User: What is the target, and where is the site?

Advisor: It is a calcium-binding protein from a Chloroflexota bacterium, or possibly one domain of it. The site spans helices and loops, mixing aromatic and acidic side chains.

User: The target sequence is: MDETRLKSLLGEAIAHCYDEEDEFWAIFSALVGRVSYPLQVRIEGEEAILVGMDGAASAPEVGVMARVQRGTEEVVVLLDNVEVVTGDPGSLAWLEVYRYWRGGGR

The starting binder, a nanobody, is: QVQLVESGGGLVQAGGSLRLSCAASGSIGSIFMMGWYRQAPGKQRDFLAVIFSDGGTRYADSVKGRFTISRDNAKNTAYLQMNSLKVEDTAVYYCAAVVDPAIFIRYWGQGTQVTVSS

Co-folded model of the target and the binder:
Amino acid sequence: MDETRLKSLLGEAIAHCYDEEDEFWAIFSALVGRVSYPLQVRIEGEEAILVGMDGAASAPEVGVMARVQRGTEEVVVLLDNVEVVTGDPGSLAWLEVYRYWRGGGR
Amino acid sequence: QVQLVESGGGLVQAGGSLRLSCAASGSIGSIFMMGWYRQAPGKQRDFLAVIFSDGGTRYADSVKGRFTISRDNAKNTAYLQMNSLKVEDTAVYYCAAVVDPAIFIRYWGQGTQVTVSS
Repeated sequence: MDETRLKSLLGEAIAHCYDEEDEFWAIFSALVGRVSYPLQVRIEGEEAILVGMDGAASAPEVGVMARVQRGTEEVVVLLDNVEVVTGDPGSLAWLEVYRYWRGGGR
Repeated sequence: QVQLVESGGGLVQAGGSLRLSCAASGSIGSIFMMGWYRQAPGKQRDFLAVIFSDGGTRYADSVKGRFTISRDNAKNTAYLQMNSLKVEDTAVYYCAAVVDPAIFIRYWGQGTQVTVSS
């Protein structure tokens, strides 16, 4: 996705935010609401299913924590470490927006 | 469509406690997240706490251990229990809510004044 579109999507999510912590929670909302769960992913090279985000475990100083089904158990992992295997373009776009914002993009 | 009304503000001595309430109204079902912010004169509005529909909570470092956010989903109401209040906690306290996480609209209340005297 080009940077112009990334900035447009990011701007939509954070338009009315007052500070970076506020931006984090707005982007967290977008990840919960705009990503079409479940998605097939990999964690450390192993296949798993991304089933949601975990608000209680997520924090601006940590990052977004993802809820991932691995076999019969659900684990909570840092979203930065989740590799998407397949997903619809809209879900992939919002995950890319998060990584862009995470890396200092505005 | 969605209205937030804060209550419970007032004058309190340092070391005291207050409980703020934020009631959401409108035909909205469940609310994805509710949060508390504050703004002191001449300062930016600061994040304090957030509570999610699943019960998860987060706090700003400046209030961790002193403030507790909770919610009653049946009443669409969030609460902020504020203990060990300090003069620097003096501010207008605002409630915010996000109803549908797919819609990037955060609703705000009118604010309630909290004044902590020494």

Advisor: Numbering runs sequentially along each chain, without an antibody scheme. All structures and binding changes here are computed, and none is confirmed by measurement. Each trial edits the incumbent, the best design so far.

User: The binder's R58, in CDR2, touches target W25 and A59 and forms a salt bridge with E61. What's the verdict on R58H?

Advisor: Favourable: predicted binding improves, and H58 is kept. It loses the bridge but retains W25 and A59 and adds P60. A compact ring probably fits this loop better.

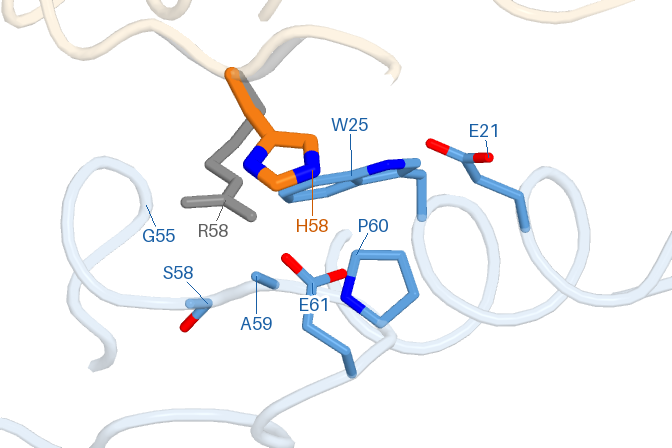
R58H near target W25, A59, P60 and E61, with the old side chain gray, the new orange and target residues blue. Throughout, dashed lines are the polar contacts of just the one model drawn; a bond that most other predictions lack is treated as absent in the text.

User: In CDR3, F104 lies against target E12, A13, A30, R34 and W94. Estimate whether F104Y improves, impairs or maintains binding.

Advisor: It likely impairs predicted binding, so F104 stays. Tyrosine touches only target S29, suggesting that the pocket cannot accommodate the added hydroxyl.

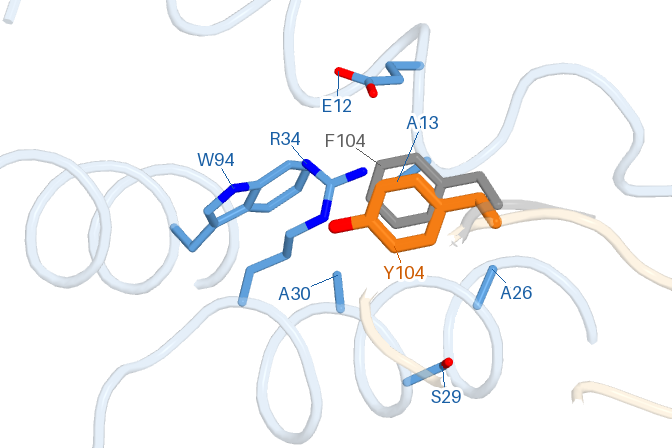
F104Y with target E12, S29, A30, R34 and W94.

User: M33, in CDR1, grazes target W25. Is binding gained or reduced with M33L?

Advisor: Reduced, in the prediction, so M33 remains. Leucine just brushes target S29, and the binder's P101 loses target V32. Branching may disturb the neighbouring loops.

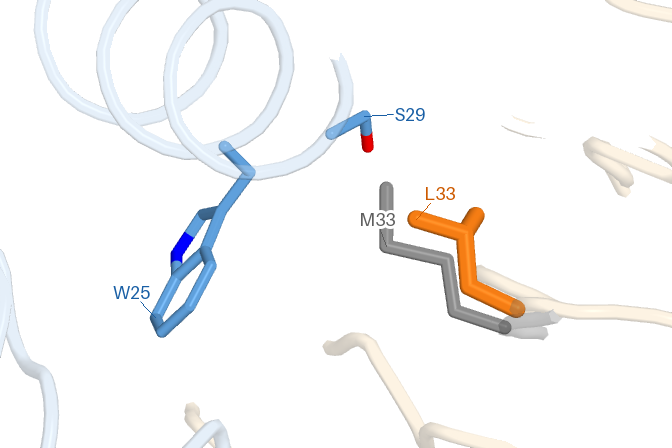
M33L beside target W25 and S29.

User: R106, in CDR3, forms a salt bridge with target D22. What's the verdict on R106D?

Advisor: Strongly unfavourable, with much weaker predicted binding and no reliable pose. Attraction to D22 presumably becomes repulsion. R106 stays.

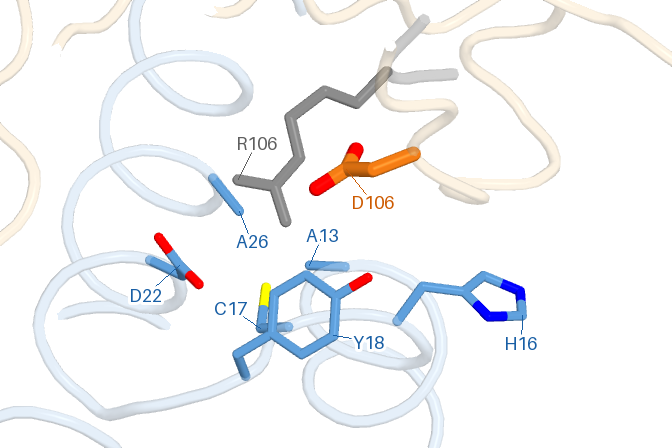
R106D near target H16, Y18 and D22.

User: F32, in CDR1, touches target F28, S29 and V32, while F52, in CDR2, touches W25, F28 and G55. Estimate the effect of F32Y with F52R.

Advisor: Together they likely impair binding severely, and both are dropped. No dependable complex is predicted. Each adds polarity to a hydrophobic patch, but their effects cannot be separated.

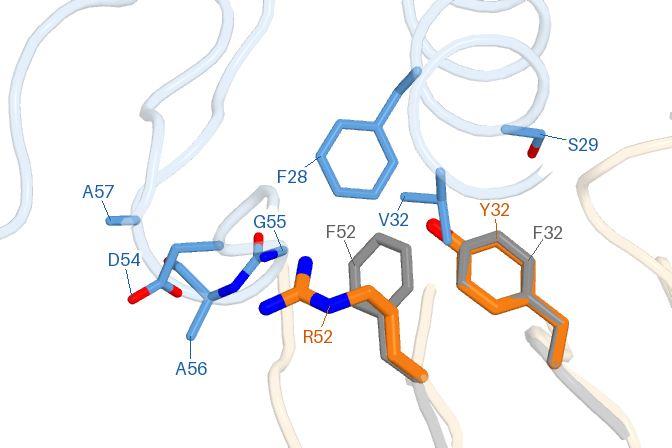
F32Y and F52R laid onto the earlier pose, near target F28, V32 and G55.

User: The binder's H58 rests against target W25, A59 and P60. Is binding gained or reduced with H58V?

Advisor: Greatly reduced, by prediction, so H58 stays. The placement becomes uncertain; valine may be too short to span these residues.

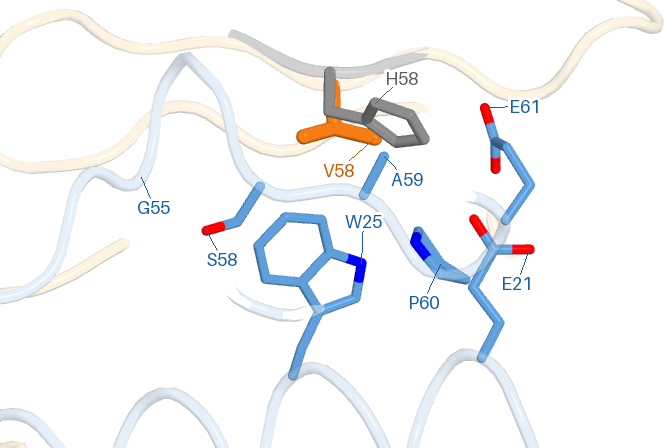
H58V laid onto the earlier pose, near target W25, A59 and P60.

User: What's the verdict on H58L, at those same contacts?

Advisor: Very unfavourable: predicted binding falls steeply, again without a trustworthy pose, and the incumbent holds. Extra length is not enough. Histidine and arginine both offer flat, polar groups, which may suit W25 and the nearby acids.

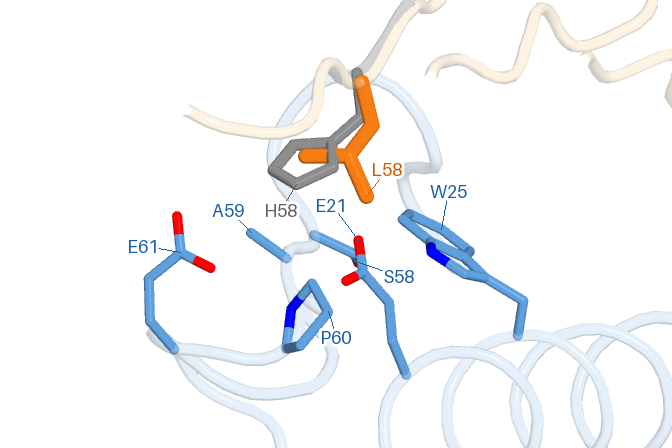
H58L laid onto the earlier pose, near target E21, W25 and P60.

User: I103, in CDR3, makes no lasting target contact. Estimate the effect of I103K.

Advisor: It likely improves predicted binding and joins the incumbent. Lysine makes no lasting contact either, and the binder's P101 loses target V32, so contacts don't explain the gain.

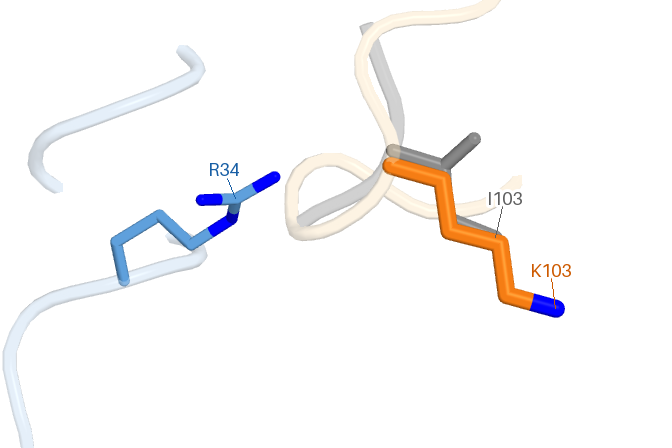
I103K near target R34.

User: K103 stays clear of the target, while F104 touches its E12, A13, A30, R34 and W94. Is binding gained or reduced with K103Q plus F104L?

Advisor: Gained, by a large predicted margin, and both carry forward. Q103 skims R34, while L104 keeps every pocket contact except A13. Leucine may fit more comfortably, and glutamine removes a positive charge near R34, but neither can take the credit alone.

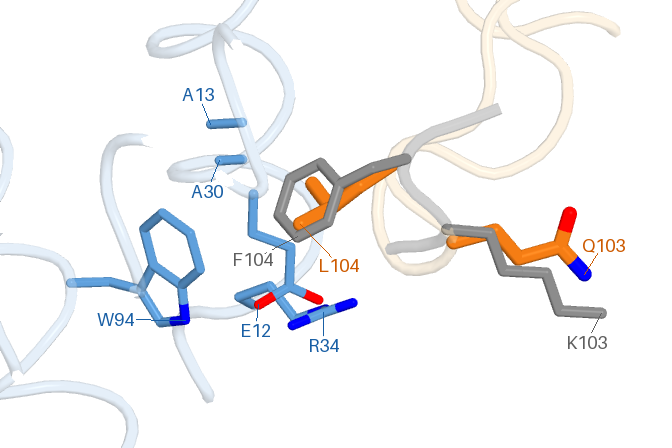
K103Q and F104L with target E12, A30, R34 and W94.

User: H58 now hydrogen-bonds to target E21 besides touching W25, A59 and P60. What's the verdict on H58R?

Advisor: Unfavourable, with weaker predicted binding, so H58 remains. Arginine keeps W25 and A59 and restores the E61 bridge but gives up E21 and P60. The binder's R106 also loses a hydrogen bond to target H16's backbone. The bridge apparently cannot compensate.

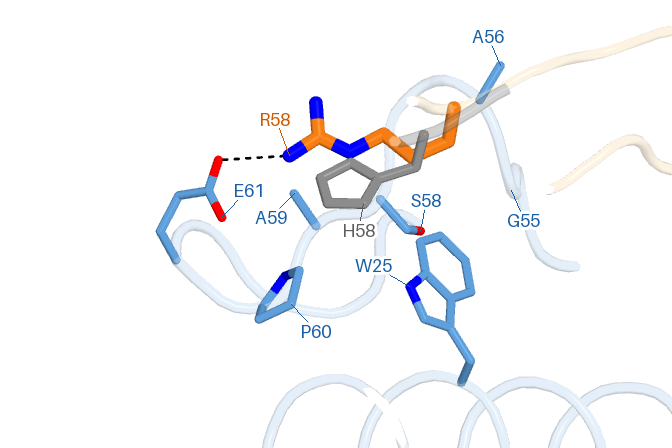
H58R near target W25, A59, P60 and E61.

User: The binder's F52 sits against target W25, F28 and G55. Estimate the effect of F52Y.

Advisor: It likely impairs predicted binding and is set aside. The nanobody adopts a different pose, with Y52 against target G52 and R67. The original patch may not tolerate a hydroxyl.

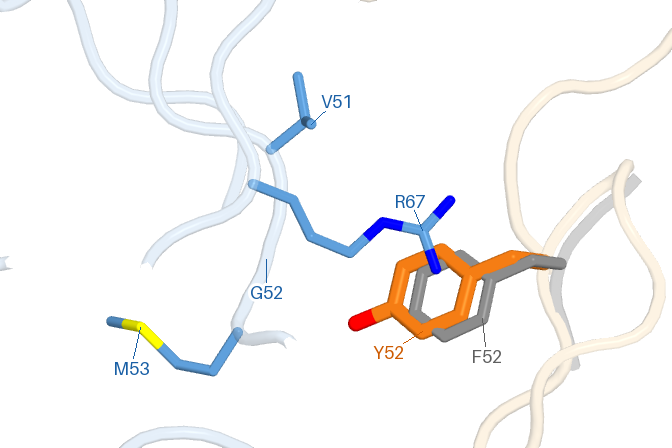
F52Y near target G52 and R67, with the old binder laid onto the new pose.

User: L104 nestles among target E12, A30, R34 and W94. Is binding gained or reduced with L104D?

Advisor: Sharply reduced in the model, with no convincing pose. Although R34 could pair with aspartate, burying a charge beside E12 and W94 is probably costly. L104 stays.

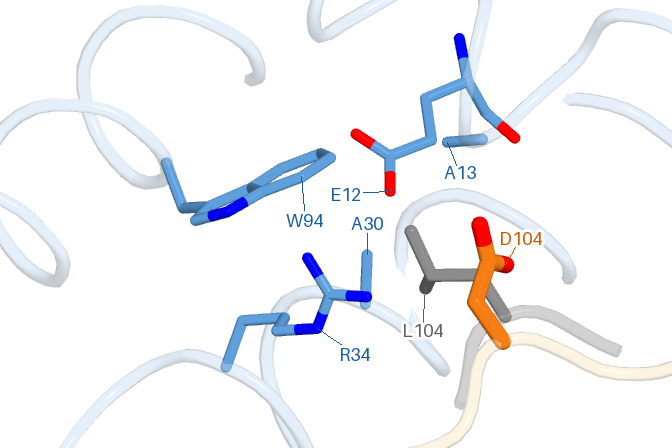
L104D laid onto the earlier pose, among target E12, R34 and W94.

User: F52 touches target W25, F28 and G55, and H58 meets E21, W25, A59 and P60. What's the verdict on F52P with H58Q?

Advisor: Highly unfavourable for predicted binding, so neither is kept. No reliable pose emerges. Proline may distort CDR2, and glutamine lacks histidine's ring; either or both could be responsible.

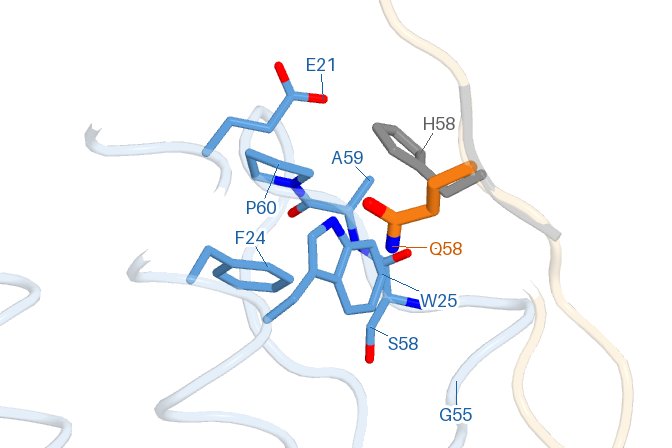
H58Q laid onto the earlier pose, near target E21, W25 and P60.

User: Estimate the effect of L104V, where leucine contacts target E12, A30, R34 and W94.

Advisor: It likely impairs predicted binding heavily, so L104 remains. Valine reaches only A13 and R34, probably underfilling the pocket. The binder's M33 gains target W25, but R106 loses its bond to target H16.

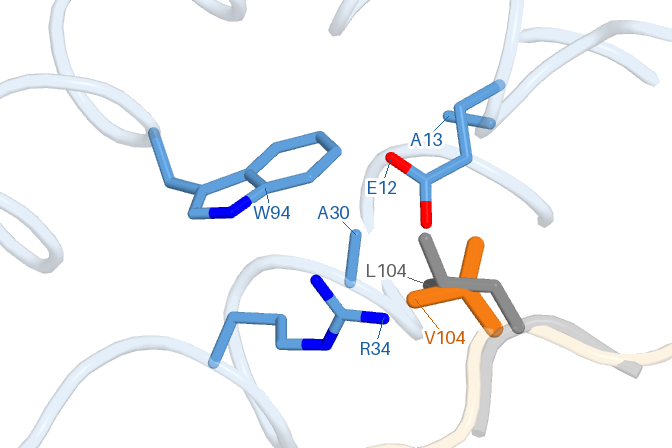
L104V with target A13, A30, R34 and W94.

User: Is binding gained or reduced with F52L, where the ring meets target W25, F28 and G55?

Advisor: Gained, according to the prediction, and L52 is kept. It holds W25 and F28 but releases G55. The binder's M33 now settles against W25, perhaps because the smaller side chain allows closer seating. The gain comes despite the binder's D54 approaching the target's like-charged D54.

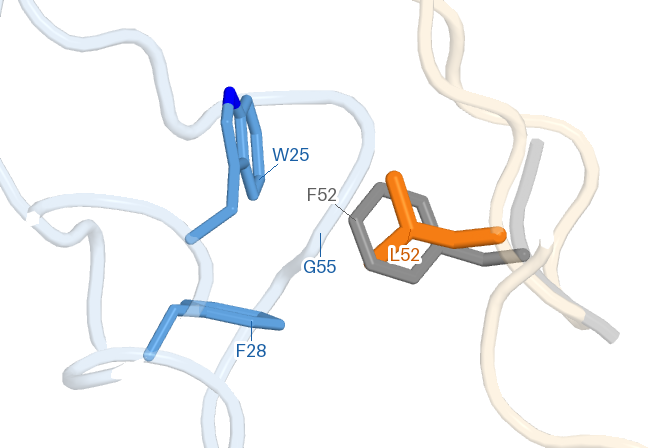
F52L beside target W25, F28 and G55.

User: A102, in CDR3, touches target G33 and makes a backbone hydrogen bond to R34. What's the verdict on A102D?

Advisor: Strongly unfavourable, with far weaker predicted binding, so A102 stays. Both contacts survive, but no salt bridge forms, and the binder's Q44 loses its hydrogen bond to target Y18's backbone. An unpaired charge may be costly, though contacts hardly explain so large a drop.

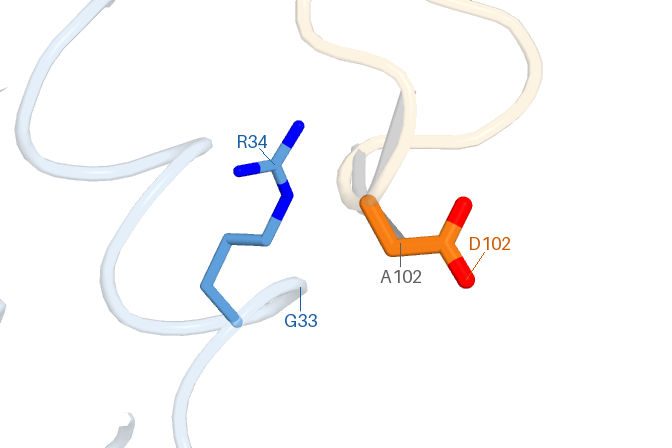
A102D beside target G33 and R34.

User: Which design is best overall?

Advisor: The one carrying F52L, R58H, I103Q and F104L. It has a confidently modelled interface and far better predicted binding than the start.

Its sequence is: QVQLVESGGGLVQAGGSLRLSCAASGSIGSIFMMGWYRQAPGKQRDFLAVILSDGGTHYADSVKGRFTISRDNAKNTAYLQMNSLKVEDTAVYYCAAVVDPAQLIRYWGQGTQVTVSS

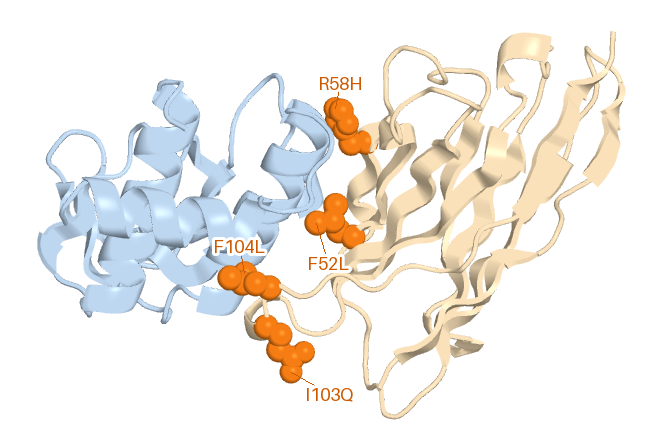
The final complex, with target pale blue, binder pale orange and changed side chains as orange spheres.

User: What does this target want from a binder?

Advisor: The predictions favour well-fitted hydrophobic side chains: leucine at binder position 52 against target W25 and F28, and leucine at 104 among E12, A30, R34 and W94, the latter introduced together with Q103. They also favour histidine at 58 beside target W25 and P60, arginine at 106 facing D22, methionine at 33 and alanine at 102.

The binder's F32 and P101 cover the helix around target S29. Its framework contributes too, with Y37 at target D22, F47 at E21 and W25, and Q44, R45 and W108 around Y18, though these go unedited.

The predictions argue against tyrosine at binder positions 52 and 104, valine at 104, aliphatic side chains at 58, and aspartate at 102, 104 or 106.